The binder in this run, a 114-residue nanobody (VHH), was modelled against a surface made up of helical turns near the target's N-terminus, two loops from further along the chain and the ends of two strands. The patch mixed charged side chains with aliphatic and aromatic ones. The target was a DUF3293 domain-containing protein from a Saprospiraceae bacterium, and the sequence used may be just one domain of it.

Target sequence: MDDSYRPIDERLLEAFRQTTYRIFDPPVEIRIGQPNAELDALLLRLSRQNWFFITAWNPGARPLSEADNRRRQRTLLDGLRREDWTVLSGESVADAGDWPPEPSYWVAGAGREAAIAWGRKFGQAAVVFGTLYRRPELLWLQ

Starting nanobody: QVQLVESGGGLVQAEGSLRLSCLVSGDTAGVYGMGWYRQAPGKQREFVARIRFDGVTKYADSVRGRFTISKDNSKKTLYLQMGSLQPEDTAVYYCRLGGKVSYWGQGTQVTVSS

Predicted structure:
């Protein structure tokens, strides 16, 4: 399996789709493009319509030290908590185990434009976004 | 900038042994999955062995029992211990560092003579 000839954005899009996005509590597992009744139930309980899944870890898919990533995650969380949004902790987990789980946040109450703006603010190549009763989608930010 | 440099290749007689090394440079060493691939002339690059971020290994059927993958995170080095080498193992061996985007080394030649 040799992917060195493929454009970087195609490889990254594939990597993001081959990933499970987890909320820790309540436990919910999210897959891009798949309907998700547990996620819909969570949104209904929170009276929220829109959500996104974001990390500050490894901006642009470029690995940083753990210390740098932890500082970036703290900055992200502090910023998210200033908004009138629900913020739940989670992680992304690669199907193949090629990289360790990345700490992440599930954020509800924010629309698509906020998801794009926050993802770009933290240098992320993509964020996951969704709406009640619709399939999660990958928003490409590069 | 991540770079992978393979070493330890060479000419060896059948049934011999070699140990390949792959030195990882850059800030990302030590936490990601890594693997070995090989390519014989005129053939497609094929999987040999990999080790996941959590230490779980996998081998191609053709090398199972003869090859051992390991890594030393403190030395930023991936190893492939190759035993019971056969002429069919002749190839350029490439190191791969996993992640959302893979990185590849330049390769090291292994030649097994009969």
């Amino acid at each position: 399996m040799d992917d060195s000839y493929r454009p970087i954005d195609e490889r990254l899009l594939e990597a993001f789709r081959q990933t499970t996005y987890r909320i820790f509590d309540p436990p919910v597992e999210i897959r891009i493009g798949q309907p998700n009744a547990e996620l819909d139930a969570l949104l209904l309980r929170l009276s929220r319509q829109n959500w996104f899944f974001i990390t500050a870890w490894n901006p642009g898919a470029r690995p940083l030290s753990e210390a740098d990533n932890r500082r970036r995650q703290r900055t992200l969380l502090d910023g998210l908590r200033r908004e009138d949004w629900t913020v739940l902790s989670g992680e992304s987990v690669a199907d193949a185990g090629d990289w360790p789980p990345e700490p992440s946040y599930w954020v509800a109450g924010a629309g698509r434009e906020a998801a794009i703006a926050w993802g770009r603010k933290f240098g992320q190549a993509a964020v996951v976004f969704g709406t009640l009763y619709r399939r999660p989608e990958l928003l490409w930010l590069q | 900038q991540v770079q992978l440099v393979e070493s330890g290749g060479g000419l060896v007689q059948a049934e011999g042994s070699l140990r390949l090394s792959c030195l990882v440079s850059g800030d990302t060493a030590g936490v990601y999955g890594m693997g070995w691939y090989r390519q014989a002339p005129g053939k497609q690059r094929e999987f040999v062995a990999r080790i996941r971020f959590d230490g779980v290994t996998k081998y191609a059927d053709s090398v199972r029992g003869r090859f051992t993958i390991s890594k030393d995170n403190s030395k930023k080095t991936l190893y492939l211990q190759m035993g019971s080498l056969q002429p069919e193992d002749t190839a350029v061996y490439y190191c791969r560092l996993g992640g959302k985007v893979s990185y590849w080394g330049q390769g090291t030649q292994v030649t097994v003579s009969s």

All structures and all gains or losses in binding were computed, and none was checked by experiment. Residues are numbered sequentially along each chain, without an antibody numbering scheme. Every edit was made in the binder, and each mutant was built on the running best and compared with it. The starting nanobody, which could not be placed on the target with confidence, was the first running best.

## Mutant 1: Y32->E/G99->F

Y32->E exchanged an aromatic ring in CDR1 for an acid, and G99->F put a ring on a flexible CDR3 glycine. With the starting pose uncertain, neither old residue had known contacts.

The calculation disfavored the pair, and it was dropped. The mutant had no dependable pose either, so there were no contacts to explain the result.

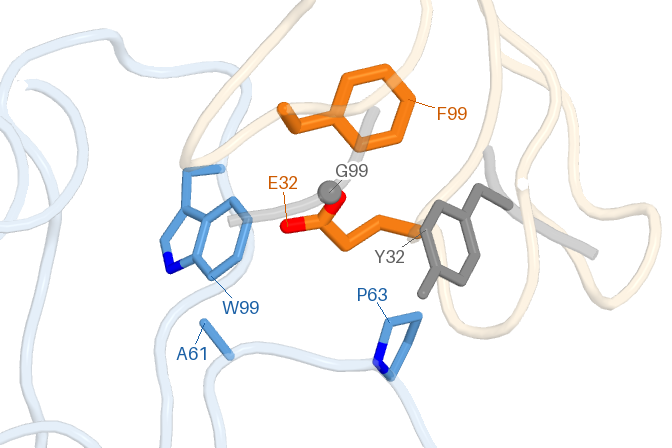
Y32->E/G99->F near target A61, P63 and W99, with the old binder laid onto the new pose; in the close-ups, old side chains are gray, new ones orange and target residues blue. These views use one predicted model apiece and draw its polar contacts as dashes; some don't hold up in repeat predictions, and the text doesn't count them.

## Mutant 2: T28->F/G99->W

T28->F in CDR1 and G99->W in CDR3 replaced two small residues, neither with an established partner, by large aromatics.

This mutant scored below the starting design, and its position on the target remained unresolved. Aromatic rings can bury a great deal of surface, but nothing showed that these two had found a place to do so.

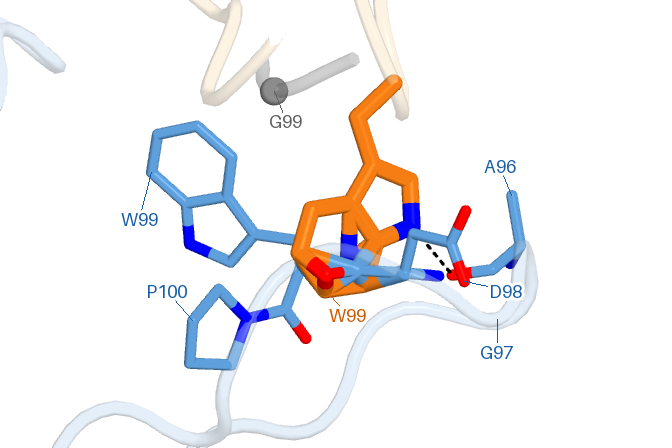
G99->W beside target A96, G97, D98, W99 and P100.

## Mutant 3: F53->N/R96->H/V101->Y

F53->N turned a CDR2 ring into a small amide. In CDR3, R96->H removed a dependable positive charge and V101->Y enlarged a hydrophobic side chain. What the old residues touched in the starting design was unknown.

Together the edits were expected to hurt binding, and the starting design stayed. Again no reliable pose emerged from which to read a cause.

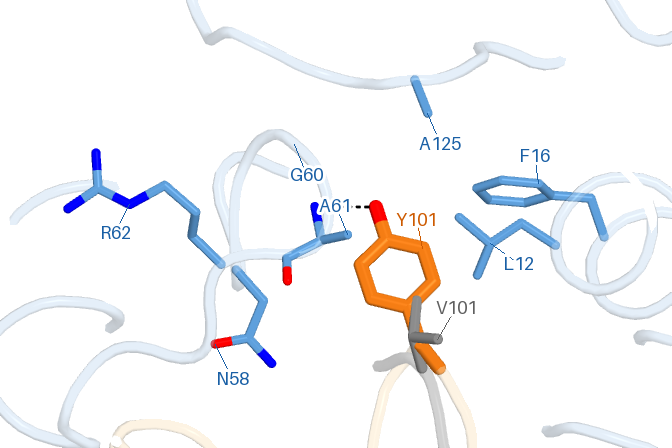
V101->Y with target L12, F16, N58, G60, A61, R62 and A125, the old binder laid onto the new pose.

## Mutant 4: R52->Y/S102->K

R52->Y replaced a positive charge in CDR2 with an aromatic ring, while S102->K added a positive charge to CDR3. Neither old residue had contacts that could be assigned.

The pair was strongly favored by the calculation and was carried forward in the new running best. The nanobody now had a pose clear enough to read. The backbone of binder K102 hydrogen-bonded to target R11, in the helical part of the patch, while binder Y52 made no consistent contact.

These contacts did little to explain so large a gain, since a backbone bond does not require lysine. Y52 may have acted indirectly, by shaping the loops or by taking a charge away, but the two edits were not tested apart.

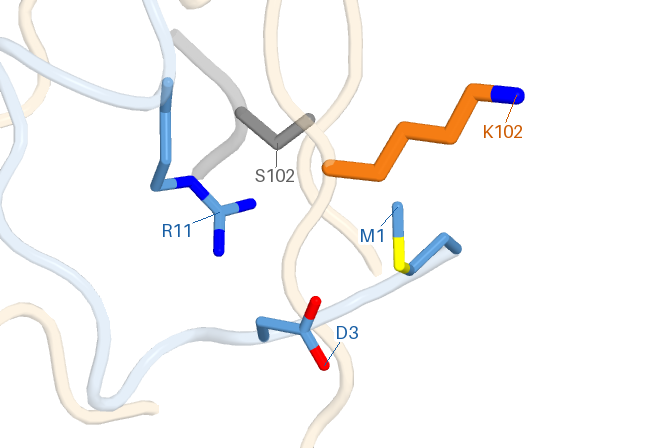
S102->K beside target M1, D3 and R11.

## Mutant 5: F53->L/R96->L

F53->L altered the CDR2 ring that lay against target P63 and L64. R96->L neutralized the CDR3 arginine that formed a salt bridge with target D98.

The combination was predicted to be strongly deleterious and was discarded. The binder could no longer be placed reliably. Leucine cannot pair with an aspartate, and it offers a proline less flat surface than phenylalanine does, so the mutant probably weakened its hold on both target loops at once.

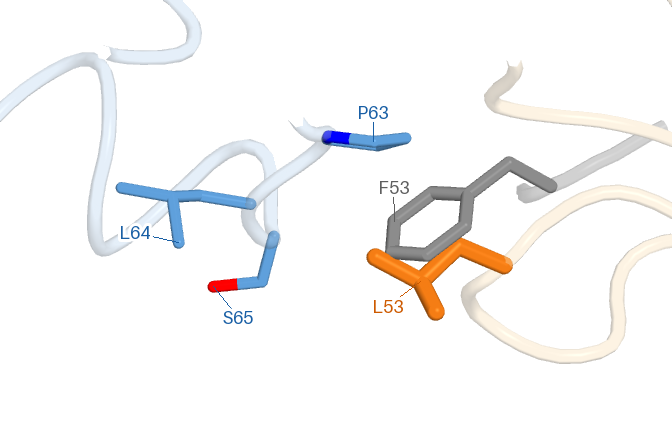
F53->L beside target P63, L64 and S65.

## Mutant 6: D27->T/Y32->R/R96->E

In CDR1, D27->T removed the acid paired with target R62, and Y32->R replaced a ring nestled against target P63, W99 and P100. In CDR3, R96->E reversed the charge facing target D98.

The mutant scored far below the running best, and the pose became uncertain. Two salt bridges were no longer possible, an acid would have faced an acid, and a charge had taken the place of a ring among prolines and tryptophan. Any of these could have accounted for the loss.

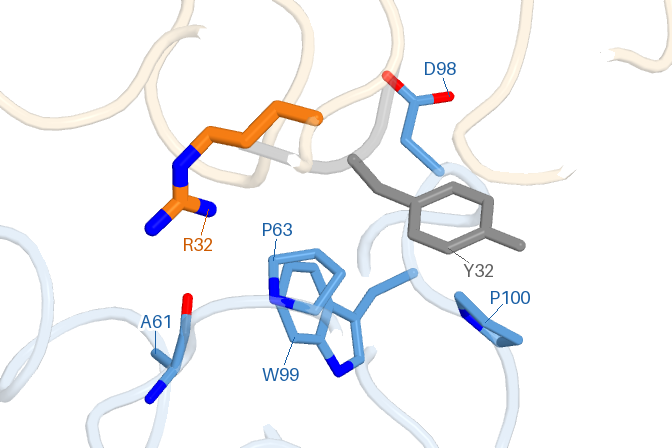
Y32->R with target A61, P63, D98, W99 and P100, the mutant laid onto the earlier design's pose.

## Mutant 7: V31->F/G98->E

V31->F enlarged a CDR1 residue that only grazed target A61, P63 and W99. G98->E added an acidic side chain to a CDR3 glycine that brushed target D98.

These edits were expected to hurt considerably, and no trustworthy pose remained. Light contact need not mean spare room, and the phenylalanine may have crowded the interface. The glutamate could also have been repelled by target D98, or have cost the loop a shape that needed glycine.

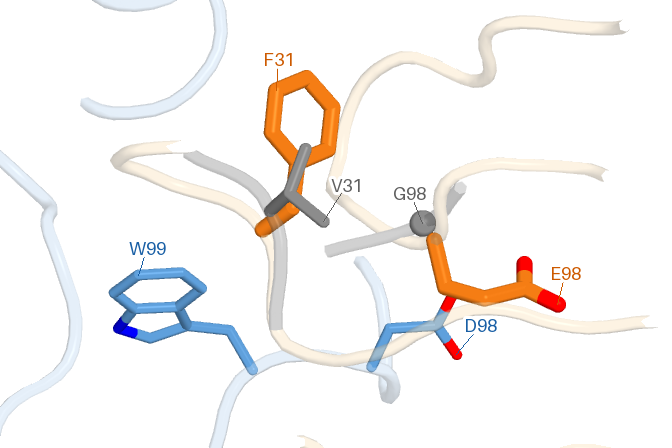
V31->F/G98->E with target D98 and W99, the mutant laid onto the earlier design's pose.

## Mutant 8: G30->S/V101->L

G30->S added a small side chain where the CDR1 backbone hydrogen-bonded to the backbone of target A61. V101->L lengthened a CDR3 residue that rested on target R11.

The calculation strongly disfavored the pair, and the binder's placement was again in doubt. Serine has the same backbone bonding groups as glycine, but a close approach between two chains can depend on glycine's small size and freedom of angle. Leucine might equally have fitted the helix less well than valine.

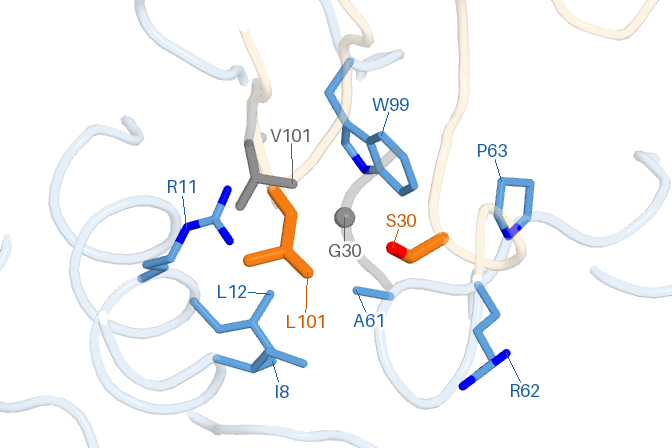
V101->L/G30->S with target I8, R11, L12, A61, R62, P63 and W99.

## Mutant 9: A29->D/G30->L/Y32->K

All three edits fell in CDR1. A29->D changed a residue lying against target R62, G30->L changed the glycine bonded to target A61, and Y32->K replaced the ring among target P63, W99 and P100.

The set was predicted to be highly deleterious and left no credible pose. An aspartate near an arginine might have formed a salt bridge, but any such benefit was probably outweighed by bulk at binder position 30 or by the loss of the ring at position 32.

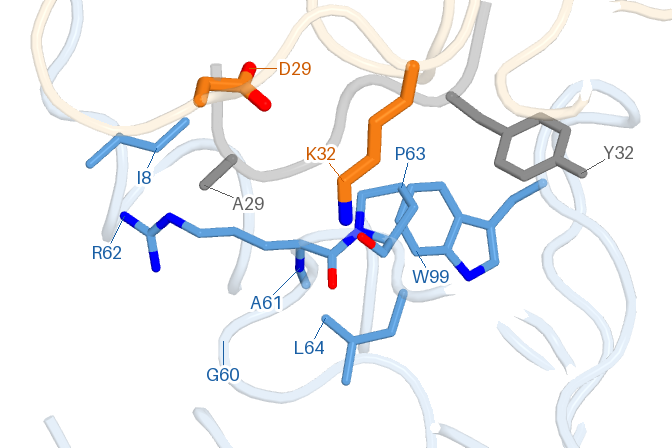
Y32->K/A29->D with target I8, G60, A61, R62, P63, L64 and W99, the mutant laid onto the earlier design's pose.

## Mutant 10: A29->Y/K100->F/V101->I

A29->Y put a large ring on the CDR1 residue next to target R62. In CDR3, K100->F replaced a lysine stretched across target L12, A15, F16 and W99, and V101->I added a carbon to the valine on target R11.

This mutant fell far below the running best in the calculation and could not be positioned with confidence. Phenylalanine might seem a natural match for the lysine's hydrophobic neighbors. However, lysine has a slender, flexible hydrocarbon stem that may have fitted where a rigid ring could not. The other two edits also added bulk, so the cause stayed open.

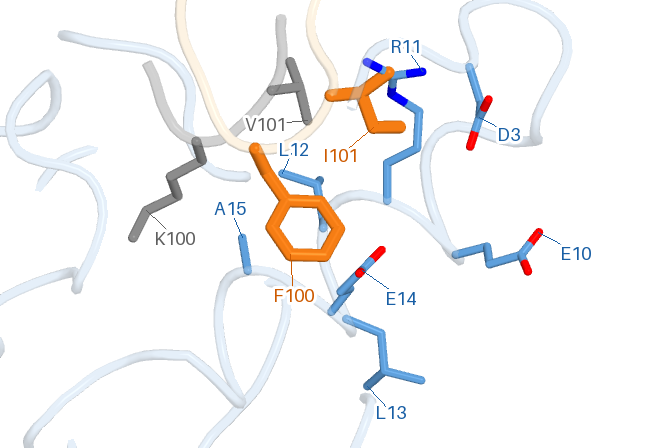
K100->F/V101->I with target D3, E10, R11, L12, L13, E14 and A15, the mutant laid onto the earlier design's pose.

## Mutant 11: D27->T/K102->R/Y103->W

D27->T took away the CDR1 partner of target R62. In CDR3, K102->R changed the residue whose backbone bonded to target R11, and Y103->W enlarged the ring lying on target S4 and R11.

The three were expected to hurt binding badly, and the pose lost its definition. Threonine could not supply the salt bridge, and the larger CDR3 side chains may have disturbed the fit around target R11. D27->T had now appeared in two large predicted losses, though never alone.

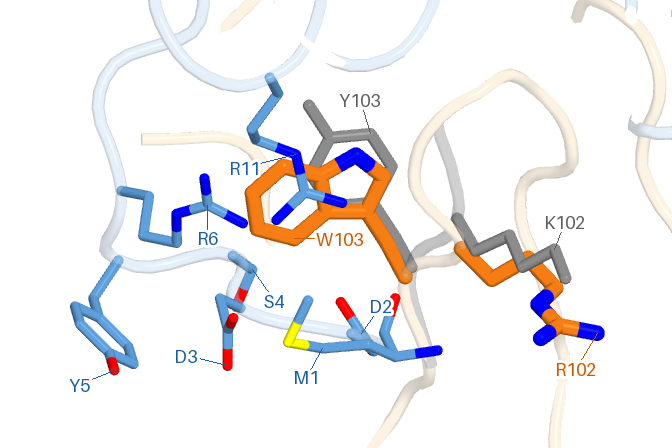
K102->R/Y103->W with target M1, D2, D3, S4, Y5, R6 and R11, the mutant laid onto the earlier design's pose.

## Mutant 12: A29->P/G33->F/K102->S

A29->P stiffened CDR1 at the residue touching target R62. G33->F added a ring in the same loop, where glycine had no regular contact. K102->S restored the original serine at the CDR3 position bonded to target R11.

The mutant scored above the running best and replaced it, with all three edits carried forward. Binder P29 kept the contact with target R62 and also reached I8 and L12. Binder F33 settled against target D98, and binder S102 retained the backbone bond to R11. Elsewhere, binder V101 gained a contact with target L12, while binder W104 lost one with target D2.

Broader packing was a plausible reason for the gain, and proline may also have held CDR1 in a useful shape, although no edit was isolated. The modelled pose evidently did not need lysine at position 102.

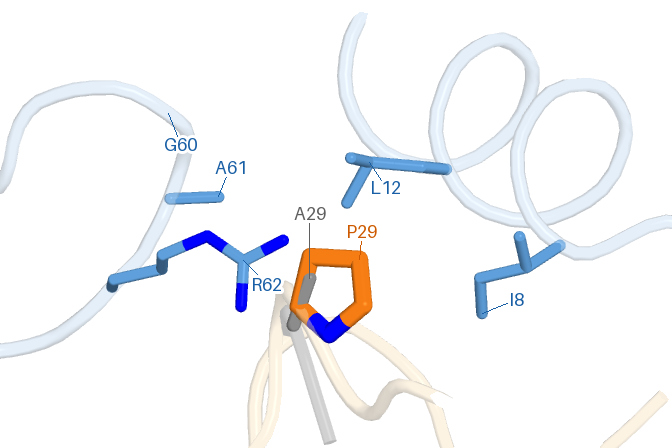
A29->P beside target I8, L12, G60, A61 and R62.

## Mutant 13: F53->Y/G99->A/V101->E

F53->Y added a hydroxyl to the CDR2 ring on target P63 and L64. In CDR3, G99->A added a methyl to a glycine that skimmed target A96, D98 and W99, and V101->E put an acid in place of the valine on target R11 and L12.

The calculation strongly disfavored this set, and it was not kept. Binder Y53 stayed on target P63 and traded its packing on L64 for a hydrogen bond to that residue's backbone. Binder A99 only brushed target W99, and binder E101 lay against target R11 without forming a salt bridge or reaching L12.

Binder K100 picked up target A61, but CDR1 lost three contacts: D27 with target R62, P29 with target L12 and G30 with target A61. The edits seem to have shifted the binder enough to loosen a loop that had not been edited, a cost the new hydrogen bond did not repay.

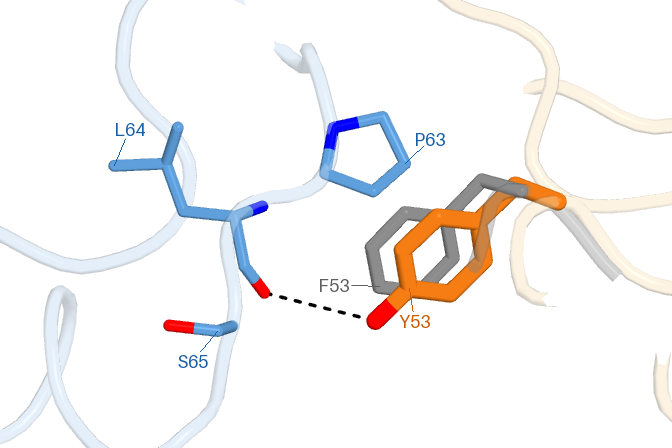
F53->Y beside target P63, L64 and S65.

## Mutant 14: Y52->R/F53->W/K100->P

In CDR2, Y52->R restored the original arginine at a position with no stable target contact, and F53->W enlarged the ring on target P63 and L64. In CDR3, K100->P replaced the lysine now lying across target L12, F16 and W99.

The predicted effect was severely deleterious, and the binder had no well-defined placement. Proline lacks lysine's reach and constrains the backbone, so it may have both emptied that site and bent CDR3. The result was consistent with a role for binder Y52, but the accompanying edits prevented a firm conclusion.

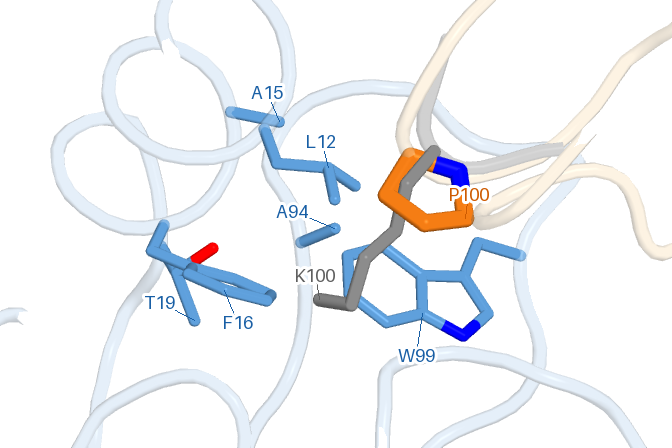
K100->P with target L12, A15, F16, T19, A94 and W99.

## Mutant 15: F53->V/S102->A

F53->V shrank the CDR2 side chain covering target P63 and L64. S102->A removed the hydroxyl from the CDR3 residue whose backbone bonded to target R11.

The pair was expected to hurt, though less than the preceding mutant, and was set aside. Binder A102 kept the backbone bond, as lysine and serine had. Binder V53 still touched target P63 but no longer reached L64. That lost packing was the likeliest explanation, although a contribution from the serine hydroxyl could not be excluded.

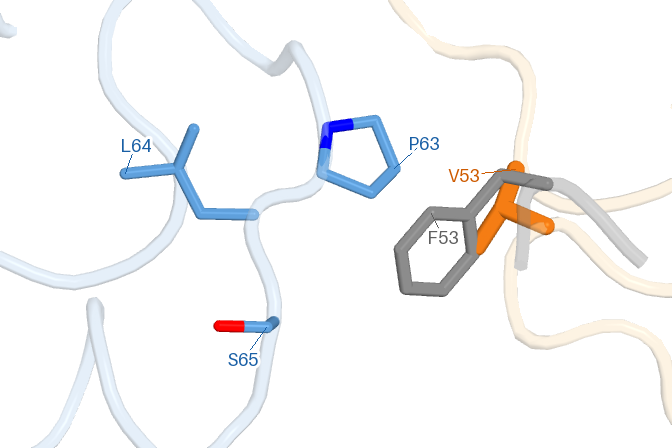
F53->V beside target P63, L64 and S65.

## Mutant 16: V31->M/Y32->I

V31->M lengthened the CDR1 residue that lightly touched target A61, P63 and W99. Y32->I replaced the neighboring ring, set against target P63, W99 and P100, with a branched aliphatic side chain.

The mutant scored far below the running best. Both new residues kept the same partners as the old ones, so the contacts alone did not explain the drop. A flat ring may have fitted the prolines and tryptophan more closely than isoleucine could, or methionine may have been harder to accommodate than valine.

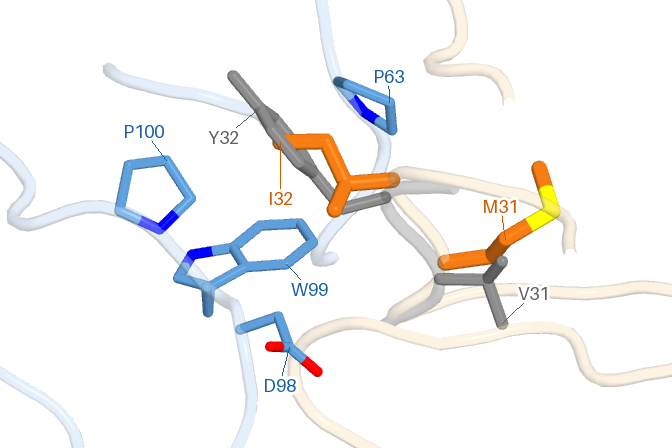
Y32->I/V31->M with target P63, D98, W99 and P100.

## The resulting design

The best design overall was mutant 12, with the sequence: QVQLVESGGGLVQAEGSLRLSCLVSGDTPGVYFMGWYRQAPGKQREFVARIYFDGVTKYADSVRGRFTISKDNSKKTLYLQMGSLQPEDTAVYYCRLGGKVSYWGQGTQVTVSS

It differed from the start by A29->P/G33->F/R52->Y, position 102 having returned to serine. It scored far above the starting nanobody, although its predicted interface was only moderately certain.

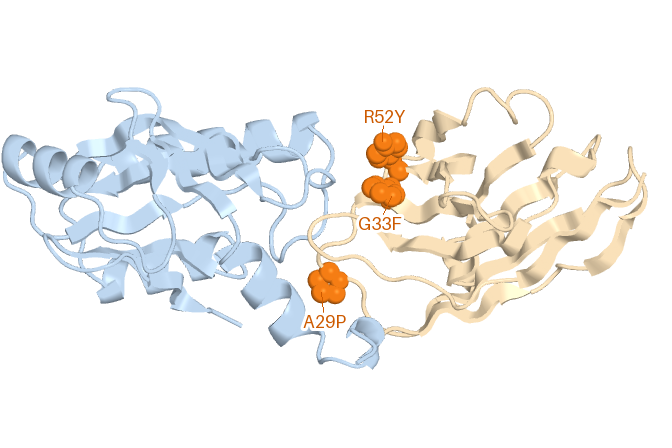
The whole final complex, with the target pale blue, the binder pale orange and the side chains that differ from the start as orange spheres.

## What the predictions favored

The predictions favored a binder that held the target's helix and both loops together. Because every mutant combined edits, the preferences at single positions remained inferences. On the loop from target G60 to S65, the favored arrangement was an acid at binder position 27 for R62, glycine at 30 for the backbone bond to A61, and phenylalanine at 53 to span P63 and L64. Proline at 29 linked target R62 to I8 and L12 on the helix.

At the other loop, the calculation favored tyrosine at binder position 32 among target P63, W99 and P100, with arginine at 96 pairing with target D98 and phenylalanine at 33 lying against it. Along the helix, it favored the long lysine at 100 across target L12, F16 and nearby W99, a compact valine at 101 on R11 and L12, and tyrosine at 103 on R11. Position 102 bonded through its backbone with several different side chains. Tyrosine at 52 belonged to the favored design despite having no lasting contact.

The predictions went against mutants that removed either salt bridge, replaced the rings at binder positions 32 or 53, substituted the lysine at 100, or added bulk at 30, 31, 98, 99 or 101. Even conservative swaps appeared in large predicted losses, which suggested a closely fitted interface with little room for a different shape.